Researcher: Which two sequences are we starting from?

Modeller: The target is a ferrous iron transporter FeoA-like domain-containing protein from Planctomycetota, and the binder is a nanobody. Numbering simply counts along each chain, with no antibody scheme.
Target: MMDRTLQSSFSTTGKSQMEKTNTKTLDKIQAGTAVRIAAIEAGRGLKNRLAAMGLLADVDIRVVRNDGAGQIIISVKSSKIILGRGMSHKVFVVEI
Starting nanobody: QVQLVESGGGLVQAGGSLRLSCAASGYVLFISDMGWFRQAPGKEREGVAAMNMVIGRPLYADSVKGRFTISRDKGKNTVYLQMDSLKPEDTATYYCAALYVTRDLEDSQQWGQGTQVTVSS

The two are predicted to dock like this:
């Protein structure tokens, strides 16, 4: 698992650090949450297969199921896709 | 590594306007955030405005809200800061900053060299 804690806080009171990014990997997103895909860390072949299913940068998805122990089910438009834990660690997203 | 190219600073009278730009380039997985900080002599660096580059959400320091507008070109890693109704208190060196994720999946950041904004009364 990748822990993407960026040190930064952009404060409306003038703090000196840029605000911490809200970017997470998909495995950390709770069910019911809508997110936008920032990037997918995968080789070209896997990226092409995911894109054919509608999974690519700038696409919005919703997490349907994520109990932390099993596969992750997401919704892309009207379709549901099942992702294994290994793949969900490689999909970077921002909560909408 | 990300490289940042800033432009747009200068000298302007109070009440005037300036537009800063910052373009990011480099071999990275993606840039998550871009924005501006400023530092006046003898003061600590402070945040001015920032943009989440994935969803396009802006954020402003209270002192500039309503006067400054951050924007971007969608699909490019370029942000702009439109600074209107400038006051002498806005005089500072303005630094562009970017937060990004490397292709080795590491979080990193980069700062620009800074551009001077001077607002005379």
């Amino acid at each position: 698992m990748m822990d993407r804690t960026l040190q930064s806080s952009f404060s409306t009171t003038g703090k000196s650090q840029m605000e911490k990014t809200n970017t997470k990997t998909l495995d950390k997103i709770q069910a019911g949450t809508a997110v936008r895909i920032a990037a997918i860390e995968a080789g070209r072949g896997l990226k092409n297969r995911l894109a054919a299913m509608g999974l690519l940068a700038d696409v919005d998805i919703r997490v349907v199921r994520n109990d932390g122990a099993g596969q992750i089910i997401i919704s892309v438009k009207s379709s549901k896709i099942i992702l294994g834990r290994g793949m969900s660690h490689k999909v970077f997203v921002v909560e909408i | 590594q990300v490289q940042l190219v800033e432009s747009g600073g200068g000298l302007v009278q109070a009440g005037g306007s300036l537009r800063l730009s910052c373009a990011a380039s480099g071999y990275v997985l993606f840039i998550s955030d871009m924005g501006w900080f400023r530092q006046a002599p003898g003061k600590e660096r402070e945040g001015v405005a920032a943009m989440n580059m994935v969803i396009g959400r802006p954020l402003y320091a209270d002192s500039v809200k309503g006067r400054f507008t951050i924007s971007r070109d969608k699909g490019k890693n370029t942000v702009y800061l439109q600074m209107d109704s400038l006051k002498p208190e806005d005089t500072a060196t303005y630094y562009c900053a970017a937060l990004y994720v490397t292709r080795d999946l590491e979080d990193s950041q980069q700062w620009g060299q800074g551009t001077q904004v001077t607002v005379s009364s």

Researcher: Where does the nanobody sit?

Modeller: Against a largely greasy patch edged with charge. In CDR1, Leu29 and Phe30 lie on the target's strand residues Ala39 and Phe92. In CDR2, Val54 and Ile55 cover the target's Arg36 and Val94, while Leu59 reaches its Phe10 and Glu19. In CDR3, Leu99 meets the target's Leu6 and Met18, Leu105 meets its Glu41 and Phe92, and Asp107 forms a salt bridge with its Arg4. Structures and binding effects alike are computed here; none is measured.

Researcher: The first step makes four swaps: Leu29→Ala, Leu59→Met, Leu105→Thr and Glu106→Val. What is at stake?

Modeller: Three of the old residues are greasy contacts: Leu29 on the target's Ala39, Glu41 and Phe92, Leu59 on its Phe10 and Glu19, and Leu105 on its Glu41 and Phe92. Glu106 has no steady contact. Together the swaps are predicted to impair binding severely, and the start stays the running best. The model finds no placement it trusts, so there are no new contacts to read. Lost greasy surface at 29 and 105 may contribute, but the swaps aren't separated.

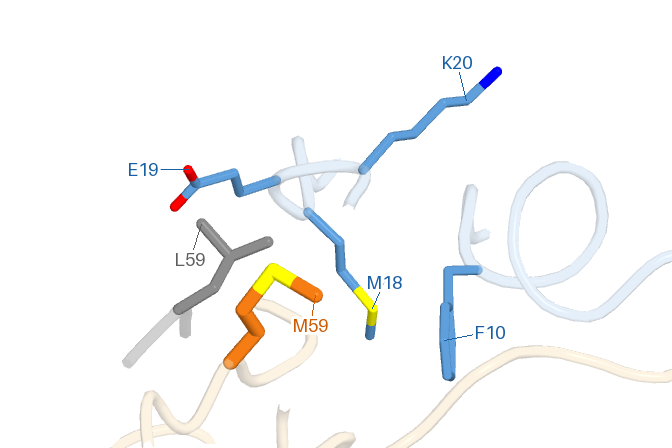
Leu59→Met, with the old side chain in gray, the new one in orange and the target's Phe10, Met18, Glu19 and Lys20 in blue. Each close-up shows one of several predicted models, with close polar atoms joined by dashes; the discussion ignores those that don't recur across predictions.

Researcher: Now Leu29→Trp with Ala97→Met, from the same start. Does more bulk help?

Modeller: Leu29 covers the target's Ala39, Glu41 and Phe92, and Ala97 in CDR3 only grazes its Met18. The modelled interaction stays about as strong, so the pair isn't carried forward. Trp29 keeps the old contacts and adds the target's Ile40, while Met97 now rests on Met18. A large aromatic seems to be accommodated at 29, though the added contact brings no predicted gain.

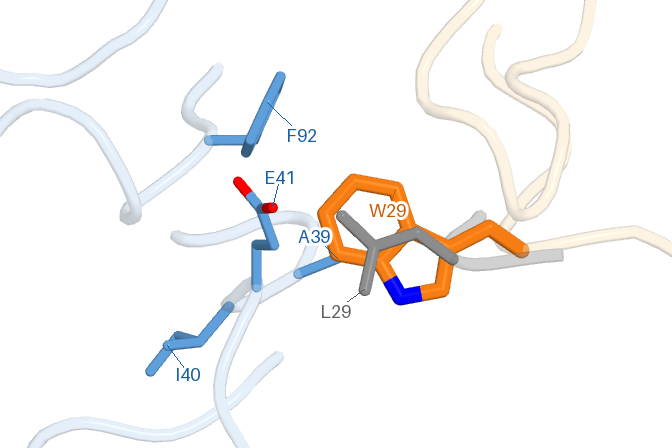
Leu29→Trp beside the target's Ala39, Ile40, Glu41 and Phe92.

Researcher: The next step combines Leu29→Glu, Ala97→Leu, Leu99→Thr and Glu106→Trp. What do those positions touch beforehand?

Modeller: Leu29 and Ala97 are as before, Leu99 lies on the target's Leu6 and Met18, and Glu106 touches nothing steadily. The modelled interaction gets far weaker, and the start remains the running best. No reliable placement emerges. An acid at 29 would face the target's greasy Phe92 and its like-charged Glu41, a plausible part of the trouble, but four swaps moved at once.

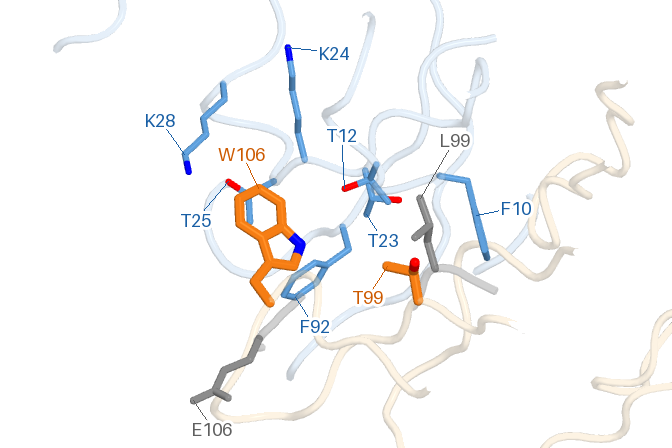
Leu99→Thr and Glu106→Trp, with the target's Phe10, Thr12, Thr23, Lys24, Thr25, Lys28 and Phe92.

Researcher: Then a single swap, Met34→Phe in CDR1. Does Met34 touch the target?

Modeller: Not steadily. Even so, Phe34 is predicted to impair binding, plainly though less drastically than the two four-swap steps, and it is dropped. The model loses confidence in the pose. The contacts don't explain this; perhaps the bulkier ring disturbs the nanobody's own packing.

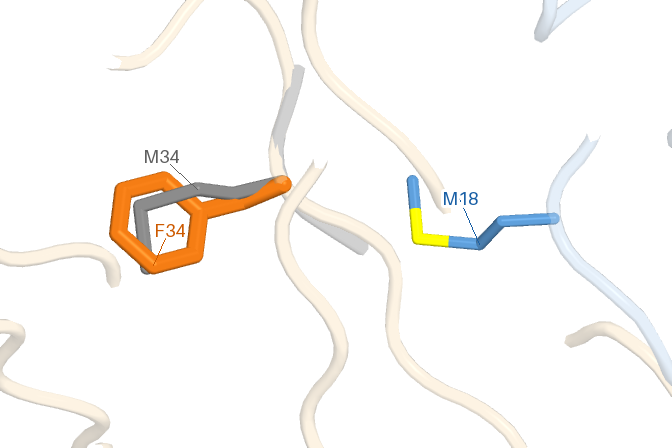
Met34→Phe, with the target's Met18 drawn.

Researcher: Asp104→Ser, in CDR3, is also a lone swap. What changes?

Modeller: Asp104 has no steady contact, and predicted binding hardly moves, so the start is kept. Ser104 makes no steady contact either. The pose shifts a little, bringing the nanobody's Ala97 and Leu99 onto the target's Phe10. Position 104 seems to matter little to the interface, at least for this small polar replacement.

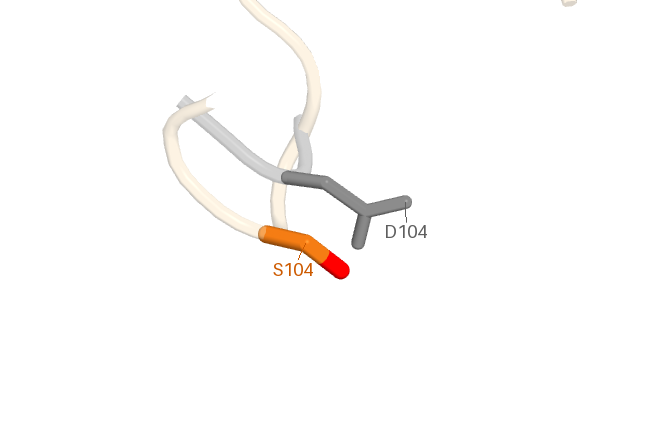
Asp104→Ser, with no target residue close enough to be drawn.

Researcher: Next come Ser32→Thr, Ile55→Trp, Asp104→Phe and Leu105→Arg together.

Modeller: Ser32 grazes the target's Thr21 and Thr23, Ile55 lies on its Arg36 and Val94, Asp104 is free, and Leu105 covers its Glu41 and Phe92. This set is predicted to impair binding severely, so the start stands. The pose can't be trusted. Arg105 could in principle pair with the target's Glu41, yet it gives up the greasy side chain facing Phe92. Which swap does the damage remains open.

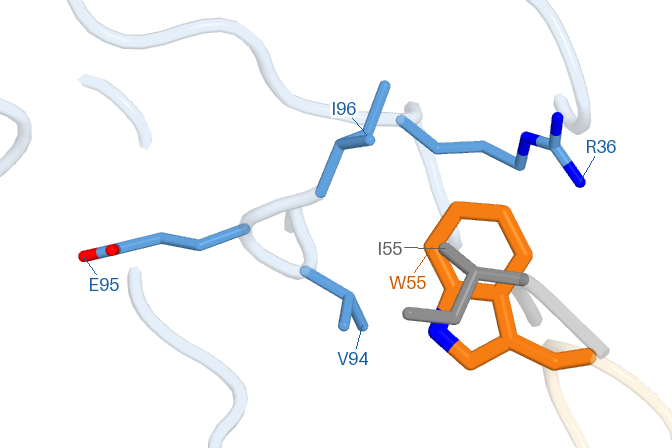
Ile55→Trp near the target's Arg36, Val94, Glu95 and Ile96.

Researcher: And Ser32→Thr, Leu59→Tyr, Ala97→Thr and Asp107→Glu?

Modeller: Here Leu59 rests on the target's Phe10 and Glu19, and Asp107 holds the salt bridge with its Arg4. Ser32 and Ala97 have only light contacts, with Thr21 and Thr23 for the first and Met18 for the second. The modelled interaction becomes far weaker, and the start is retained. With no dependable pose, the contacts can't say why. Glu107 keeps the negative charge, so loss of charge there is not the explanation.

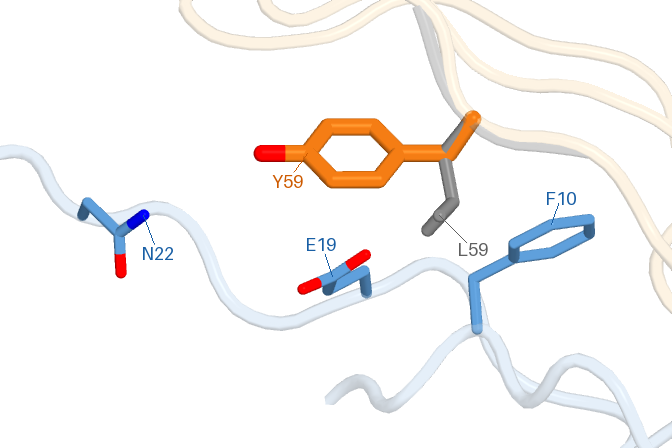
Leu59→Tyr, laid onto the earlier design's pose, with the target's Phe10, Glu19 and Asn22.

Researcher: Asp33→Glu, on its own in CDR1, looks conservative. Is it?

Modeller: Asp33 lies lightly against the target's Met18 and Thr21. Despite the shared charge, Glu33 is predicted to impair binding severely, and the start carries on. The model can no longer place the nanobody confidently. The charge is unchanged and the side chain is longer, but the contacts don't show how that causes the loss.

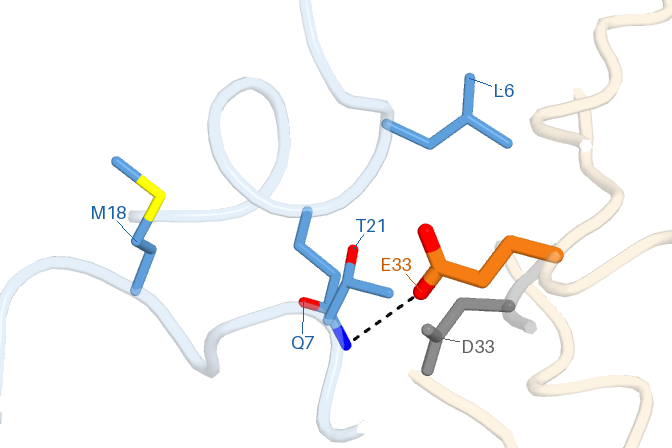
Asp33→Glu, with the target's Leu6, Gln7, Met18 and Thr21.

Researcher: Leu29→Phe comes next, paired with Asp107→Gln. That gives up the salt bridge to the target's Arg4.

Modeller: It does, while Leu29 starts from its contacts with the target's Ala39, Glu41 and Phe92. The pair is predicted to improve binding, clearly, and becomes the running best. Phe29 keeps those contacts and adds Ile40, while Gln107 only brushes the target's Met2 and Gln7. The nanobody's Arg103 also no longer sits near the target's like-charged Lys47. An aromatic ring suits the greasy surface around Phe92, but the two swaps can't be credited separately.

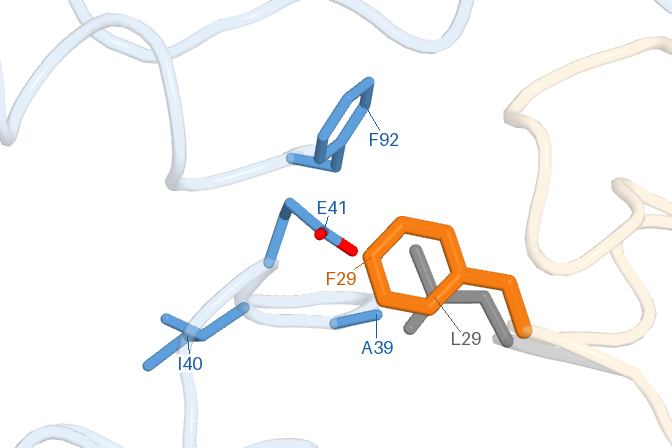
Leu29→Phe against the target's Ala39, Ile40, Glu41 and Phe92.

Researcher: From that new design, Asn52→His in CDR2. What does Asn52 do?

Modeller: It rests on the target's Thr21. Predicted binding stays level, so His52 isn't carried forward. The pose shifts, and His52 sits on the target's Val94 instead. One modest contact seems to be exchanged for another.

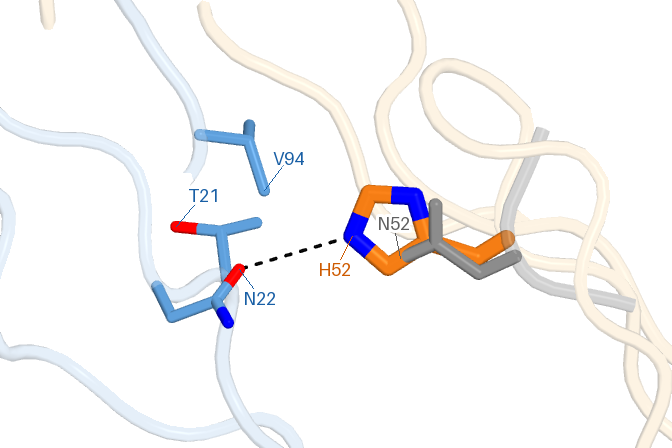
Asn52→His, with the target's Thr21, Asn22 and Val94.

Researcher: Gln109→Arg, at the far end of CDR3, is the next single swap. Is Gln109 in contact at all?

Modeller: Not steadily. Arg109 is predicted to improve binding, clearly, and joins the running best. Its side chain hydrogen-bonds to the backbone of the target's Met18. The pose shifts too: the nanobody's Ser32 now meets the target's Thr21, and Gln107 its Lys20. A longer, polar side chain finding a partner is the likely reason, and here the gain belongs to one swap.

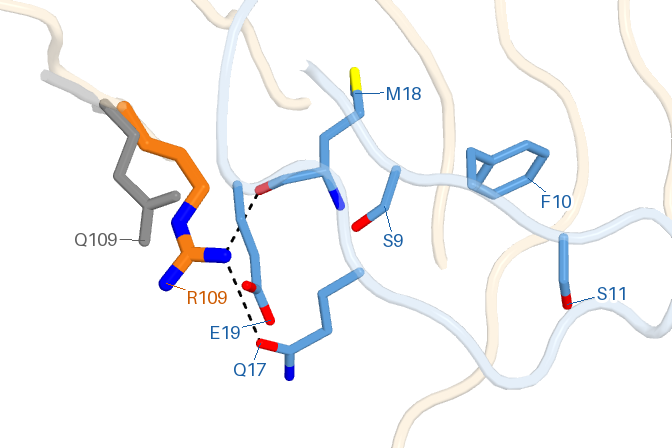
Gln109→Arg, with the target's Ser9, Phe10, Ser11, Gln17, Met18 and Glu19.

Researcher: Back to position 33, now with Asp33→Gln. What does Asp33 touch in this design?

Modeller: Only light contacts, with the target's Ser8, Met18 and Thr21. The modelled interaction is about as strong after the swap, and Asp33 stays. Gln33 packs against the target's Phe10, and its side chain hydrogen-bonds to the backbone of Glu19. Meanwhile Leu59 leaves Phe10 and Gln107 leaves Lys20, so gains and losses may offset. Gln is as long as Glu, so length alone doesn't explain the earlier Glu33 result, although the surrounding design has changed.

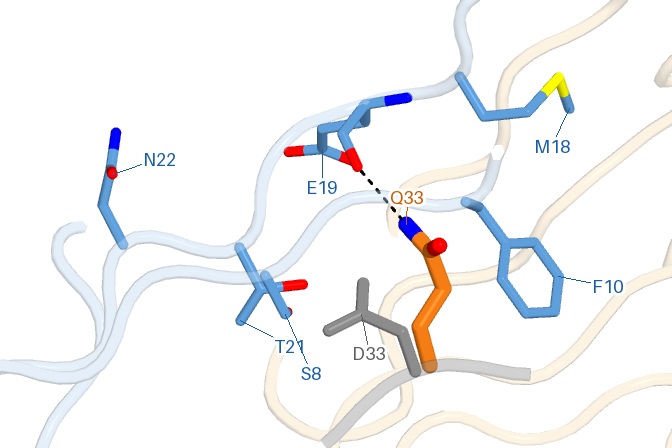
Asp33→Gln, with the target's Ser8, Phe10, Met18, Glu19, Thr21 and Asn22.

Researcher: Gln107→Asp puts the original residue back at 107. What does Gln107 hold?

Modeller: It packs on the target's Leu6 and Lys20, and its side chain hydrogen-bonds to the backbone of Thr21. Restoring Asp107 makes little predicted difference, so Gln107 remains. Asp107 packs on Lys20 and Thr21 and hydrogen-bonds to Thr21, backbone included. Both side chains can hydrogen-bond, which probably explains why either serves.

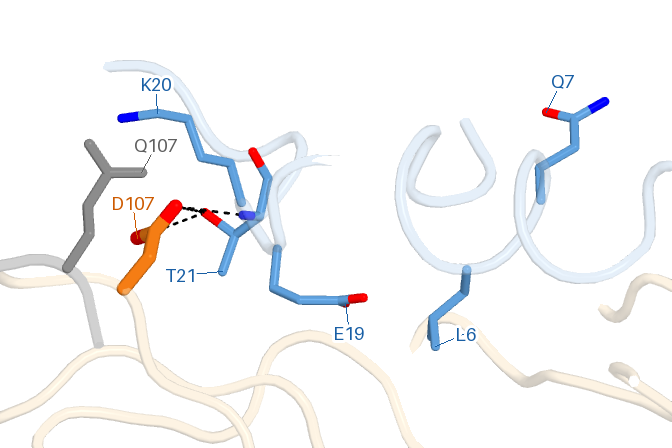
Gln107→Asp, with the target's Leu6, Gln7, Glu19, Lys20 and Thr21.

Researcher: Then Phe29→Arg with Leu105→Val.

Modeller: Phe29 covers the target's Ala39, Ile40, Glu41 and Phe92, and Leu105 shares Glu41 and Phe92. The pair is predicted to impair binding severely and is set aside. No trustworthy pose remains. Arg29 puts a positive charge on a mostly greasy surface, and the nearby Glu41 evidently doesn't rescue it. Val105 is smaller than Leu and may contribute.

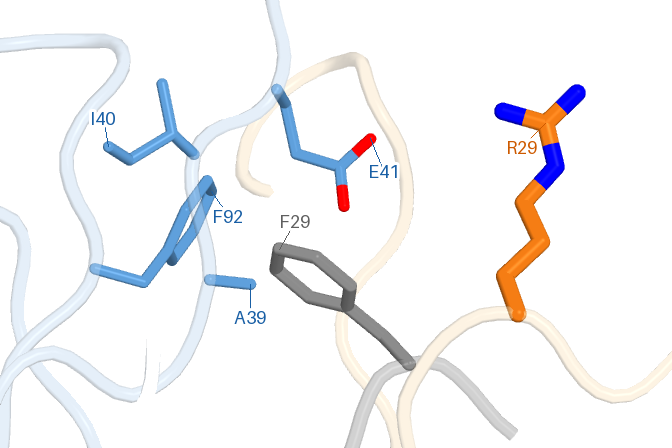
Phe29→Arg, with the target's Ala39, Ile40, Glu41 and Phe92.

Researcher: Four swaps again: Phe30→Ile, Asp33→Tyr, Asn52→His and Ile55→Leu.

Modeller: Phe30 covers the target's Thr23, Ala38, Ala39 and Phe92, and Ile55 its Arg36 and Val94. Asp33 and Asn52 touch only lightly, Asn52 near Val94. The set is predicted to improve binding, clearly, and becomes the running best. Ile30 keeps all but Thr23. Tyr33 packs on the target's Met1 and Gln17, and its side chain hydrogen-bonds to Gln17's backbone. His52 settles on Val94, and Leu55 adds a hydrogen bond from its own backbone to Arg36. Elsewhere, Arg103 forms a salt bridge with the target's Glu41. The wider contacts of Tyr33 may help, but credit stays with the group; His52 alone was neutral earlier.

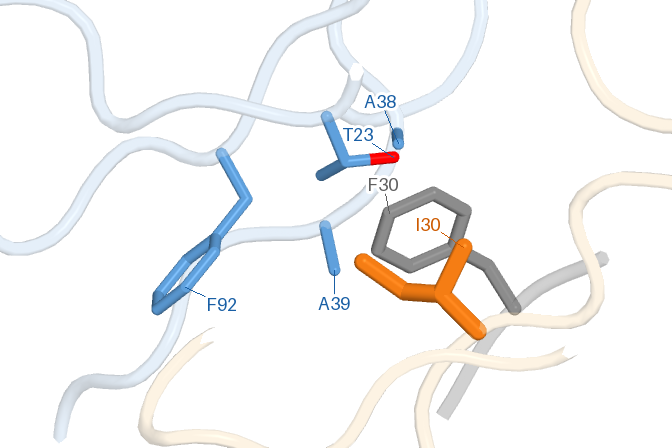
Phe30→Ile, with the target's Thr23, Ala38, Ala39 and Phe92.

Researcher: On that design, Val54→Ile with Tyr100→Phe?

Modeller: Val54 packs on the target's Arg36, Ala38 and Val94 and hydrogen-bonds to Arg36 through its backbone. Tyr100 just grazes Thr21. Predicted binding is essentially unchanged, and neither swap is kept. Ile54 repeats every Val54 contact, while Phe100 touches nothing steadily. Two similar greasy side chains doing the same job at 54 fits the flat result.

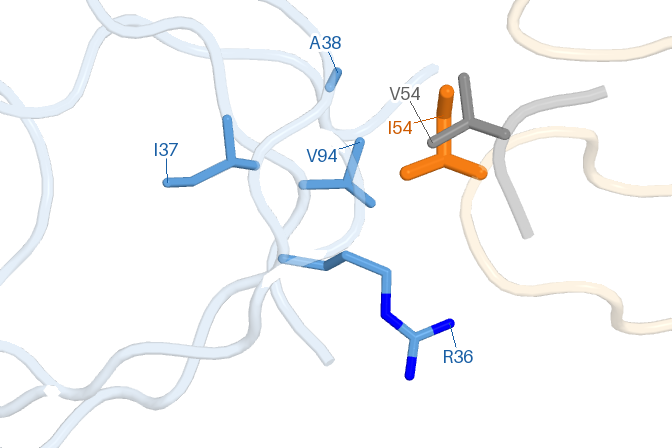
Val54→Ile, with the target's Arg36, Ile37, Ala38 and Val94.

Researcher: Val54→Ile returns, this time with Ser32→Gly. Ser32 packs on the target's Thr21, doesn't it?

Modeller: Yes, and Val54 has the contacts just described. Again the modelled interaction holds steady, and the running best stays put. Gly32 merely grazes Thr21, and Ile54 matches Val54. Leu55 loses its backbone hydrogen bond to Arg36 but gains the target's Ile96. The Ser32 side chain seems to add little.

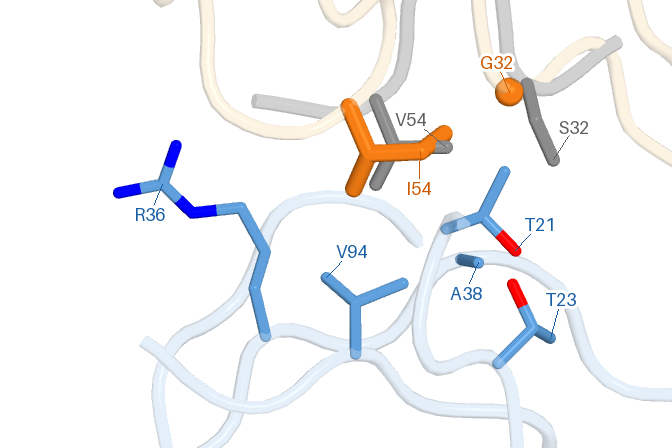
Val54→Ile and Ser32→Gly, with the target's Thr21, Thr23, Arg36, Ala38 and Val94.

Researcher: And Ser32→Asp, Gly35→Ala, Leu55→Phe and Arg57→Lys together?

Modeller: Ser32 sits on the target's Thr21, Leu55 on its Arg36 and Val94 with the backbone hydrogen bond, and Arg57 grazes its Ile96. Gly35 touches nothing steadily. The combination is predicted to impair binding severely, so it is rejected. The pose is lost. Phe55 is bulkier than Leu, which may fit poorly, but the set doesn't isolate a cause.

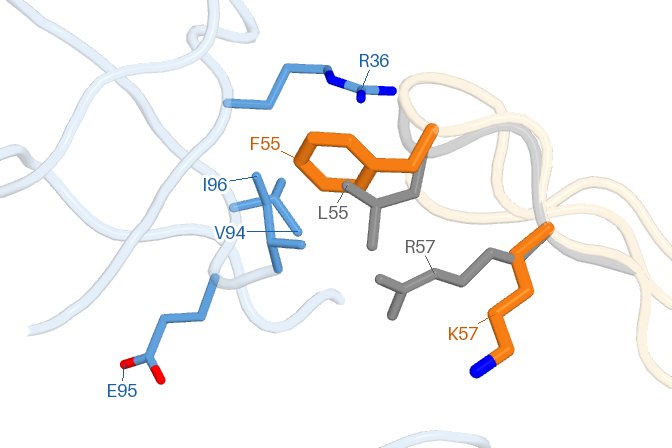
Leu55→Phe and Arg57→Lys, laid onto the earlier design's pose, with the target's Arg36, Val94, Glu95 and Ile96.

Researcher: So which design finishes as the overall best?

Modeller: The one from the Phe30, Asp33, Asn52 and Ile55 step, which also carries Phe29, Gln107 and Arg109. Compared with the start, it is predicted to improve binding strongly, with a confident modelled interface.
Final nanobody: QVQLVESGGGLVQAGGSLRLSCAASGYVFIISYMGWFRQAPGKEREGVAAMHMVLGRPLYADSVKGRFTISRDKGKNTVYLQMDSLKPEDTATYYCAALYVTRDLEQSRQWGQGTQVTVSS

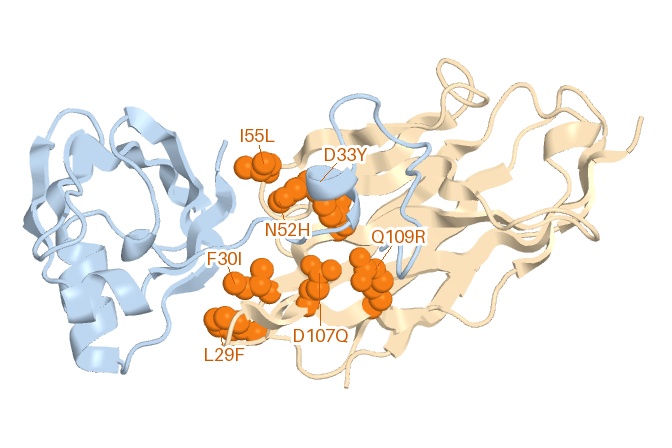
The whole final complex, with the target in pale blue, the nanobody in pale orange and the side chains that differ from the start as orange spheres.

Researcher: What does this target want from a binder?

Modeller: The predictions favor a greasy core. Position 29 wants a large hydrophobic side chain: Phe is in the best design and Trp is tolerated, while Ala, Glu and Arg appear only in combinations that fail in the model. Ile30 and Leu105 share the surface around the target's Phe92. Thr, Arg and Val at 105 all come with large predicted losses, though never alone, so keeping Leu is the cautious choice.

Researcher: And CDR2?

Modeller: Val or Ile at 54 serves equally, packing on the target's Arg36 and Val94. At 55, Ile and Leu both work, whereas Trp and Phe occur only in failing groups. Leu59 reaches the target's Phe10; Met and Tyr there are likewise found only in failing groups.

Researcher: Where does polarity belong?

Modeller: Around the edge. Arg109 has the clearest support, since it improves predicted binding alone, although its hydrogen bond to Met18 is not among the final design's steady contacts. Gln or Asp suits 107, near the target's Thr21. Arg103 pairs with the target's Glu41, and Lys74 with its Asp58. Tyr33 reaches the target's Met1 and Gln17, but its benefit is known only as part of a group.

Researcher: What should a designer avoid?

Modeller: The predictions speak most directly against Glu33 and Phe34, which each fail as single swaps, though Glu33 was tried only in the starting design. They also advise against putting charge at 29. Lesser contacts, such as those at 32 and 104, leave room for small changes, but not for every replacement.